Side-chain preferences of a nanobody directed at a phosphopantetheine-binding protein

The target was a phosphopantetheine-binding protein from Streptomycetaceae: MSPGSTTSQKDTTEVAHQVRAAWAAALEHDDFGNEDDFFDVGGHSLLVARIMAQLGTAVGRRLPLRLFFDHPTVDGLARAIGAPGATADAPQTRENAR

The starting binder was a nanobody: QLQLQESGPGLVKPSETLSLTCTVSGGSSRFSRRVWGWIRQPPGKGLEWIGHIIQRGRTKYNPSLENRVTISVDTSKNQFSLKLSSVTAADTAVYYCARVRGGYGGGYEVVVRGQGTLVTVSS

The predicted pose of the binder on its target:
Amino acid sequence: MSPGSTTSQKDTTEVAHQVRAAWAAALEHDDFGNEDDFFDVGGHSLLVARIMAQLGTAVGRRLPLRLFFDHPTVDGLARAIGAPGATADAPQTRENAR
Amino acid sequence: QLQLQESGPGLVKPSETLSLTCTVSGGSSRFSRRVWGWIRQPPGKGLEWIGHIIQRGRTKYNPSLENRVTISVDTSKNQFSLKLSSVTAADTAVYYCARVRGGYGGGYEVVVRGQGTLVTVSS
Repeated sequence: MSPGSTTSQKDTTEVAHQVRAAWAAALEHDDFGNEDDFFDVGGHSLLVARIMAQLGTAVGRRLPLRLFFDHPTVDGLARAIGAPGATADAPQTRENAR
Repeated sequence: QLQLQESGPGLVKPSETLSLTCTVSGGSSRFSRRVWGWIRQPPGKGLEWIGHIIQRGRTKYNPSLENRVTISVDTSKNQFSLKLSSVTAADTAVYYCARVRGGYGGGYEVVVRGQGTLVTVSS
């Protein structure tokens, strides 16, 4: 078991700044913390495509929308984008949703 | 745990303004960052979203009500309010305040809801 407590601060910090910028543009304000859930601070699903397109341009690759829904905080999304093997196009099977 | 309580008159005359306040307690350290909303349920009908308010006083209202509705917030008191002007009998409903979050399709989801307060519009 690896807790992974030490994140690469150079890469994650830069991506986190890019994530904050995309959120602030979509929400039209910057009064949120990096651990706030996007949907708790005024976000909704129609903004996600705009954010991920902006982030994809900023990081130089297409980002799947599910990545945002799996990681709906600035820090979580930044870590997911910066992680090796981030699954930009990998399909995933869903068994059931309630 | 977060608790929400509606207060205000239970009887409002036609053409006047319905005015309710929601007091938020328990875990309210994030009050200014959360989204607060009002919903109502007319007798025998489903829930109807009225509107919500987010940080810096930004509001979004149900288009069918937007010309009569004002939602405001007082962060110093952990309170937010609803004013609905020019009421008629059709505005008789149980009114609930709520903490809400964004959902799919640009909708909303209720996270925590108050008990509700009946407001009757009658002469």

The site comprised an acidic stretch of the target, including Asp31, Asp36, Asp37 and the helical Phe39 and Asp40, followed by a glycine-rich loop leading into a helix at Ser45. Residues were numbered sequentially along each chain, without an antibody scheme. All structures and changes in binding were computed, and none was observed experimentally. Each variant was compared with its parent, the best design up to that point.

The first variant, R30F+R101Q, ranked lower than the starting design. Binder Arg30 had formed a salt bridge with target Asp36, and Arg101 with target Asp37 and Asp40. Without them the nanobody could not be placed reliably, plausibly because neutral side chains left these acids unpaired.

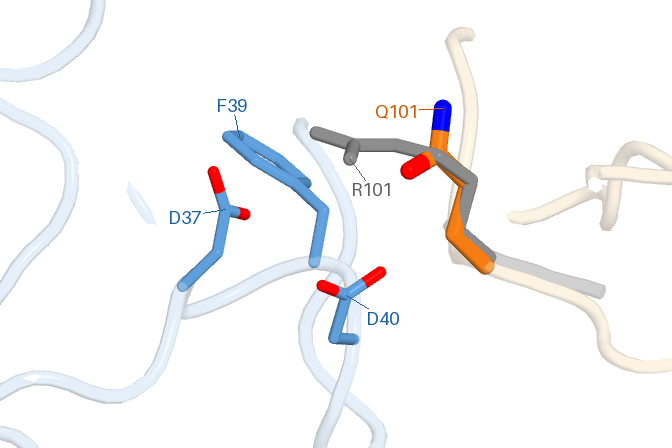
R101Q beside target Asp37, Phe39 and Asp40, with the old side chain gray, the new one orange and target residues blue. Dashes in these pictures mark polar contacts in a single prediction; the text goes by what most predictions agree on, which may be fewer bonds.

R34L gave a predicted gain and was carried forward. In CDR1, Arg34 had only grazed target Asp40, whereas leucine packed against it. A compact hydrophobic residue apparently suited this position better than a charge that formed no salt bridge.

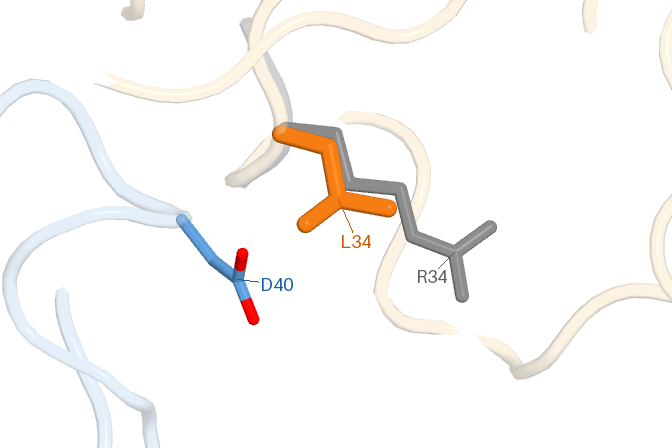
R34L beside target Asp40.

With R30H+V35H, predicted affinity fell sharply. In the parent, Arg30 paired with target Asp36 and Asp40, and Val35 lightly touched target Asp40, Val41 and Gly42. The variant had no dependable binding mode, which could reflect lost charge, crowding by His35, or both.

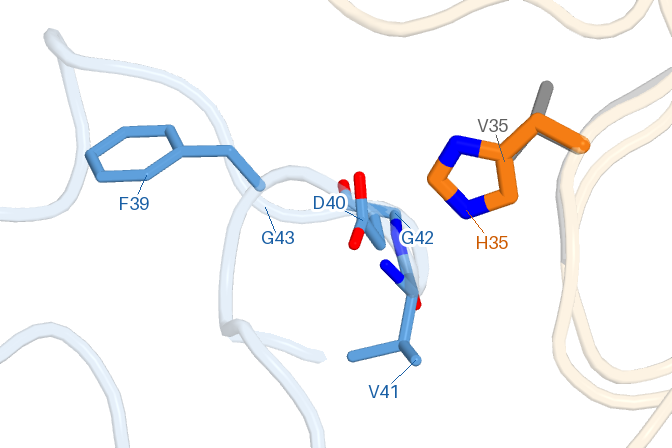
V35H laid onto the parent's pose, near target Phe39 through Gly43.

G57R+V100E ranked about level with the parent and was not retained. The new Arg57 in CDR2 formed a salt bridge with target Asp31, and binder Arg56 switched to that acid from target Asp30. In CDR3, Glu100 brushed target Asp40 and Tyr108 engaged target Gly42. The added contacts brought no evident benefit.

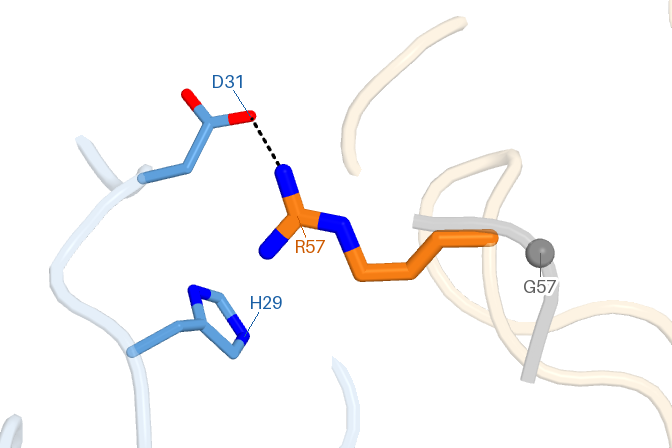
G57R beside target His29 and Asp31.

R33I+R101L was expected to be a much weaker binder. Binder Arg33 had rested on target Phe32 and paired with Asp36, while Arg101 had rested on target Phe39 and paired with Asp37 and Asp40. No convincing complex emerged, suggesting that hydrocarbon alone could not replace this combination of packing and charge.

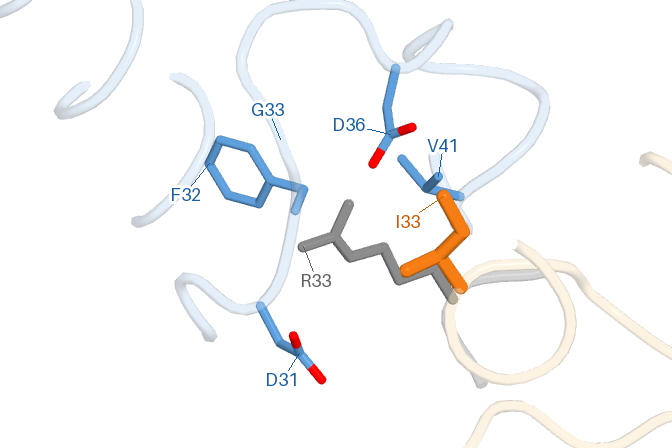
R33I laid onto the parent's pose, near target Asp31, Phe32 and Asp36.

Predicted affinity rose with Q55N+G57R, and both mutations joined R34L in the parent. The shorter Asn55 stayed against target His29 but lost the hydrogen bond to it, packed against target Asp31, and bonded to the backbone of Asp31 instead of Val41. Binder Arg57 scarcely reached Asp31, while Arg56 again switched to it. Since G57R had also appeared in a neutral variant, asparagine may have mattered more, although neither mutation was tested alone.

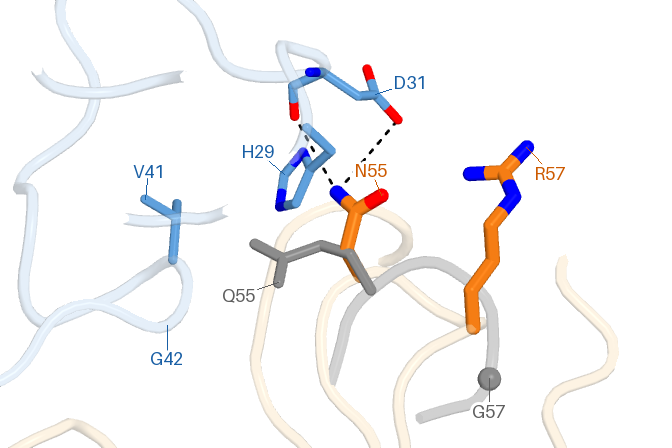
Q55N+G57R near target His29, Asp31, Val41 and Gly42.

R58N+R101N produced a large predicted loss. Binder Asn101 still lay against target Phe39 and Asp40, but the salt bridges to Asp37 and Asp40 were gone, as was that from binder Arg58 to target Glu28. Because the packing survived, lost charge pairing was the likely cause.

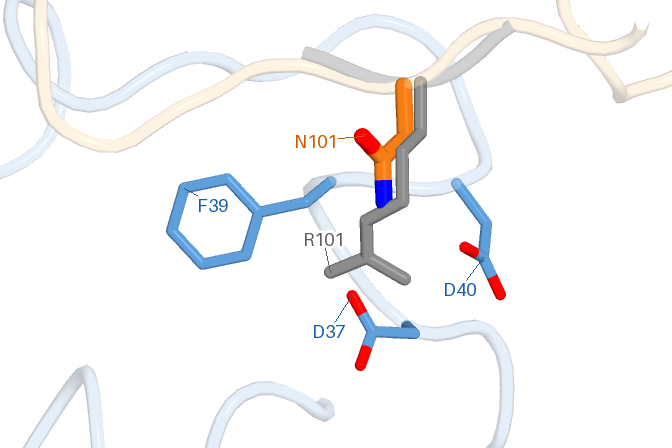
R101N beside target Asp37, Phe39 and Asp40.

N55D+G103D ranked lower. Binder Asp55 hydrogen-bonded to target His29 but gave up the bond to the Asp31 backbone and brought a like charge close to that acid. Binder Asp103 kept only the backbone-to-backbone bond with target Ser45. Repulsion and reduced hydrogen bonding may both have contributed.

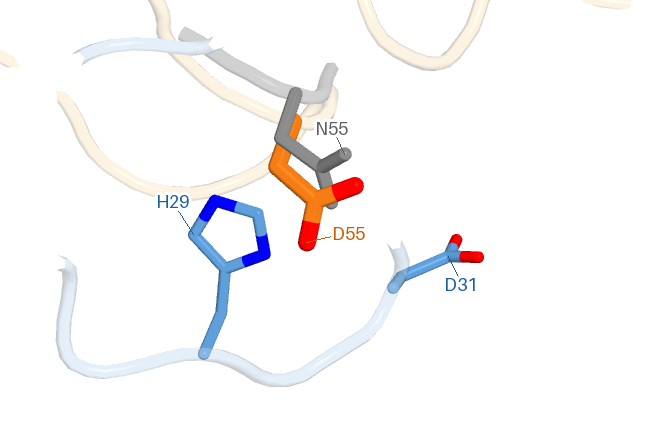
N55D beside target His29 and Asp31.

V35I+G107Y left predicted affinity essentially unchanged. The larger Ile35 packed against target Asp40 and Gly42, whereas Tyr107 lost glycine's faint contact with target His44. The parent was kept.

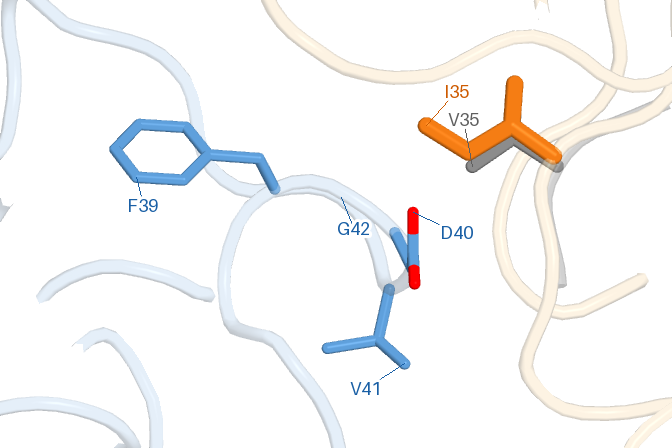
V35I near target Phe39 through Gly42.

R30K also made little difference to the ranking. Lysine preserved the salt bridge to target Asp36 but not that to Asp40, suggesting that a positive charge reaching Asp36 was sufficient here.

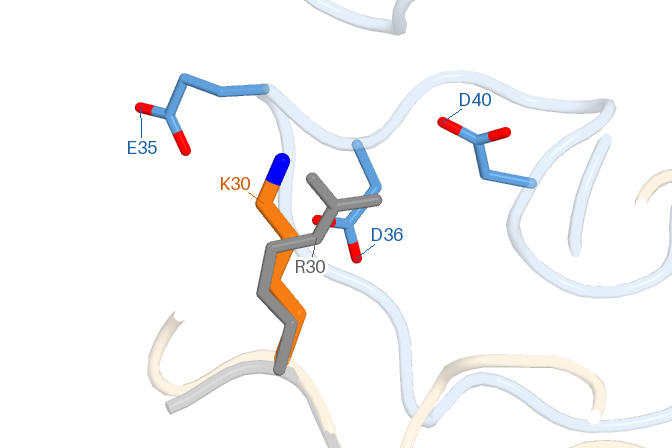
R30K near target Glu35, Asp36 and Asp40.

R33D+G102F ranked far lower. Binder Arg33 had paired with target Asp36, and Gly102 had bonded backbone to backbone with target Phe39. The variant could not be positioned with confidence. An acid facing acids, and a bulky ring where the main chains met, were both plausible causes.

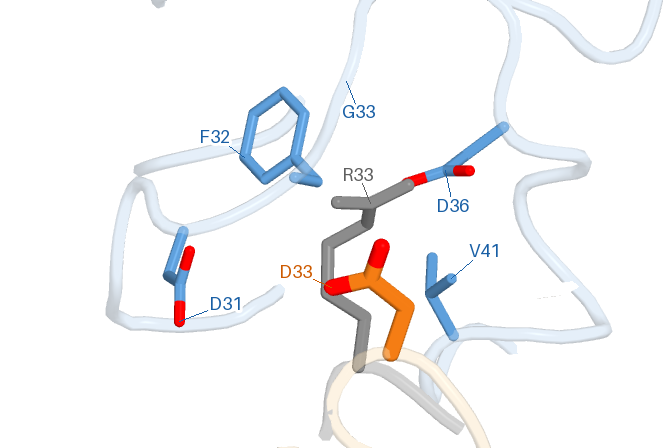
R33D laid onto the parent's pose, near target Asp31, Phe32 and Asp36.

K60N+V100E was expected to be a stronger binder and became the parent. Binder position 60 had no stable target contact before or after, and Glu100, like valine, only skimmed target Asp40, so direct contacts did not explain the result. The effect may have been indirect, since binder Arg57 now packed against and hydrogen-bonded to target His29, and Tyr108 settled onto target Gly42.

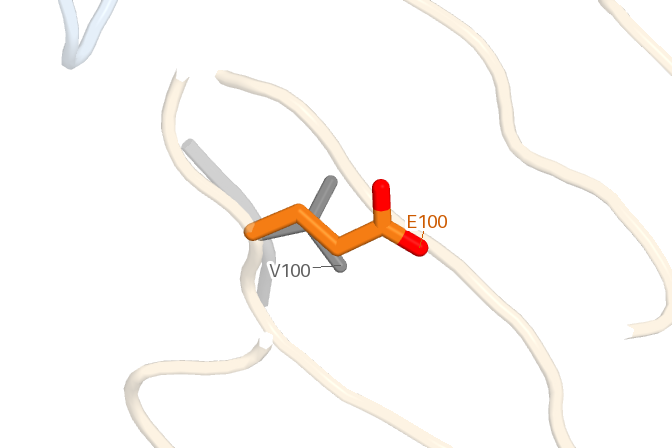
V100E, with no target residue near enough to be drawn.

Y104I ranked alongside the parent. Both side chains at this CDR3 position made only marginal contact with target Ser45, so the aromatic ring appeared dispensable.

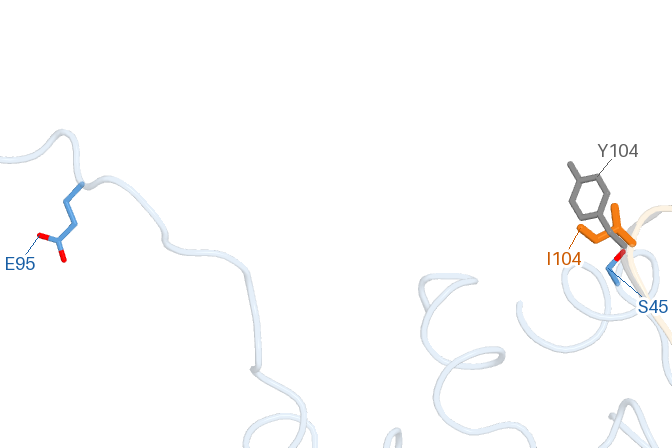
Y104I with target Ser45 and Glu95.

Predicted affinity fell with R33L+G106H. Binder Leu33 touched target Asp31 but lacked arginine's salt bridges to Asp31 and Asp36 and its packing against Phe32. Binder His106 gained packing against target His44 and Leu46, and CDR2 rearranged its contacts, but these changes apparently did not compensate.

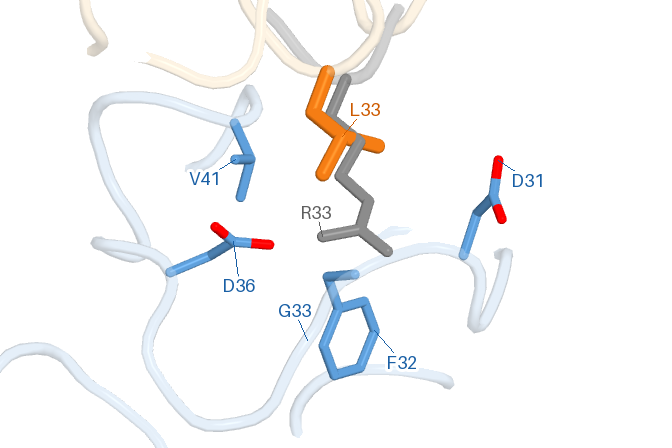
R33L near target Asp31, Phe32 and Asp36.

A large predicted loss followed N55L+G103Q. Binder Leu55 remained against target His29 but had no amide to bond to the Asp31 backbone, and Gln103 lost the backbone-to-backbone bond with target Ser45. Losing main-chain anchors at both ends of the site probably outweighed new contacts, including that of binder Tyr104 with target Phe69.

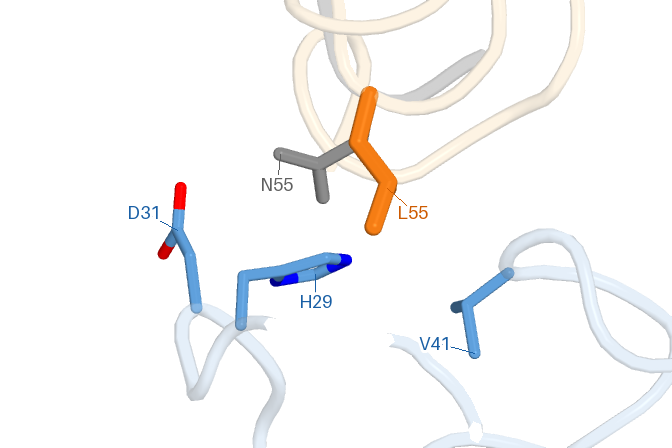
N55L near target His29, Asp31 and Val41.

Y104S+Y108F was predicted to bind about as well as the parent. Ser104 stayed at the fringe of target Ser45. Phe108 lost the hydrogen bond to the backbone of target Gly42 but still lay against Gly42 and His44, suggesting that the tyrosine hydroxyl added little.

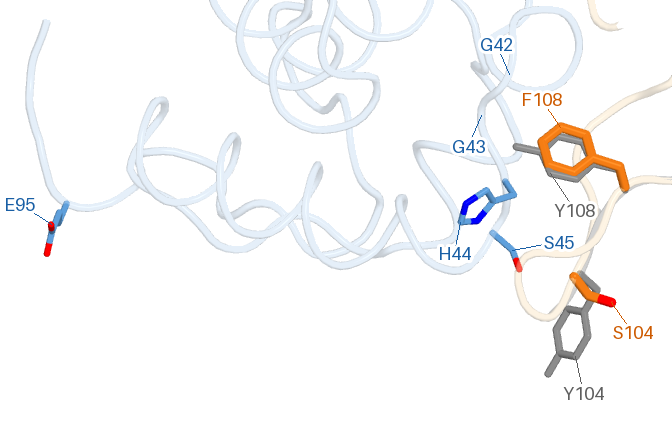
Y104S+Y108F with target Gly42 through Ser45 and Glu95.

G103L ranked lower. Leucine retained glycine's hydrogen bonds to target Ser45, and binder Tyr104 gained contact with target Phe69, so the contacts did not account for the loss. As aspartate and glutamine here had also appeared in lower-ranked variants, CDR3 may have needed glycine's small size or conformational freedom.

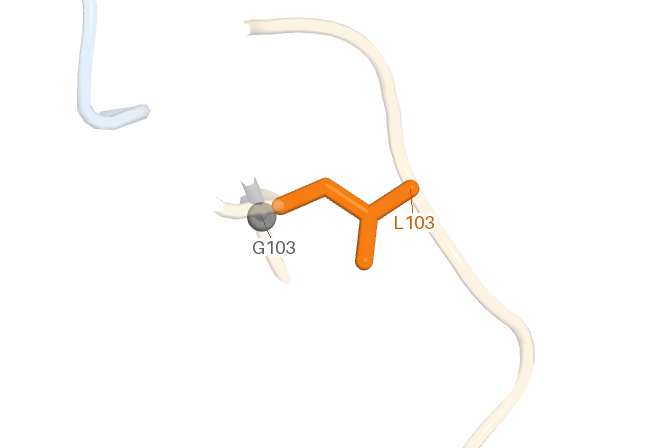
G103L, with no target residue close enough to be shown.

R33N was expected to be a weaker binder. Asparagine hydrogen-bonded to target Asp36 but replaced neither the salt bridges to Asp31 and Asp36 nor the packing against Phe32, although binder Arg57 took up Asp31. This single mutation isolated the value of Arg33, which probably lay in both its charge and its reach.

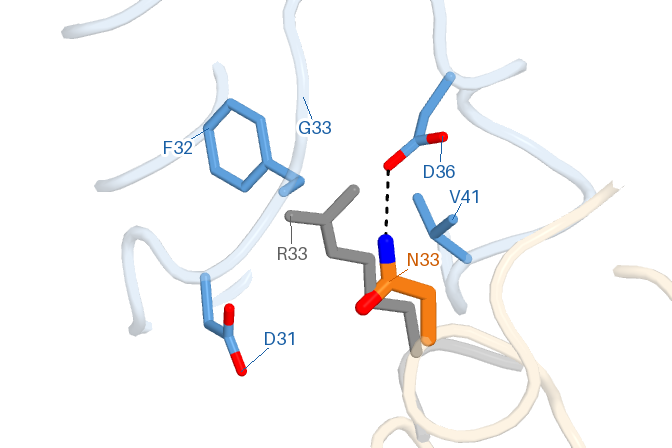
R33N near target Asp31, Phe32 and Asp36.

With Y104F, predicted affinity held steady. Phenylalanine, like tyrosine, hardly met target Ser45, consistent with the tolerance of isoleucine and serine here.

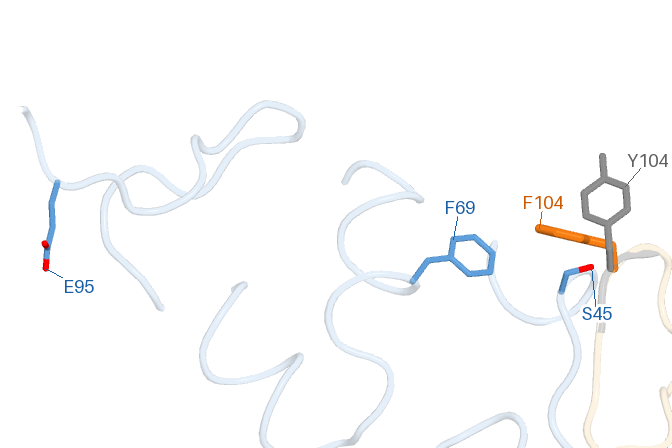
Y104F with target Ser45, Phe69 and Glu95.

The best design overall carried R34L+Q55N+G57R+K60N+V100E, had a confidently modelled interface and ranked far higher than the start: QLQLQESGPGLVKPSETLSLTCTVSGGSSRFSRLVWGWIRQPPGKGLEWIGHIINRRRTNYNPSLENRVTISVDTSKNQFSLKLSSVTAADTAVYYCARERGGYGGGYEVVVRGQGTLVTVSS

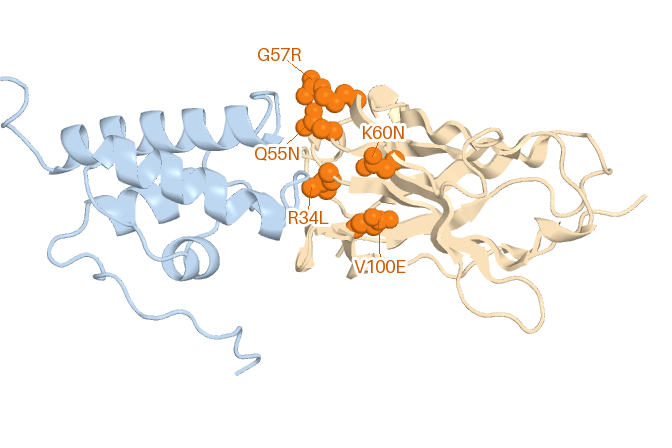
The final complex, with the target pale blue, the binder pale orange and side chains that differ from the start as orange spheres.

Taken together, the predictions favored a binder that met the target's acids with long, positively charged side chains. The clearest case was Arg33, against target Asp31, Phe32 and Asp36. Arg101, against target Asp37, Phe39 and Asp40, also appeared important, although it was only replaced alongside other mutations. Binder position 30 accepted arginine or lysine, while Arg56 and Arg99 formed salt bridges to target Asp31 and Asp40, respectively, that were never tested by mutation.

Around these charges, the favored binder had leucine at 34 against target Asp40, a short neutral amide at 55 for the backbone of target Asp31, Arg57 on target His29, and an aromatic ring at 108 over target Gly42 and His44. Asn60 and Glu100 were favored as a pair, for unclear reasons. Glycines at 102 and 103 laid the CDR3 backbone against target Phe39 and Ser45, whereas position 104 tolerated varied side chains. The predictions argued against neutral or acidic residues at 33 and, from paired mutations, against removing the charge at 30 or 101 or placing an acid or a hydrophobic residue at 55. Every variant that added a side chain at 102 or 103 also ranked lower.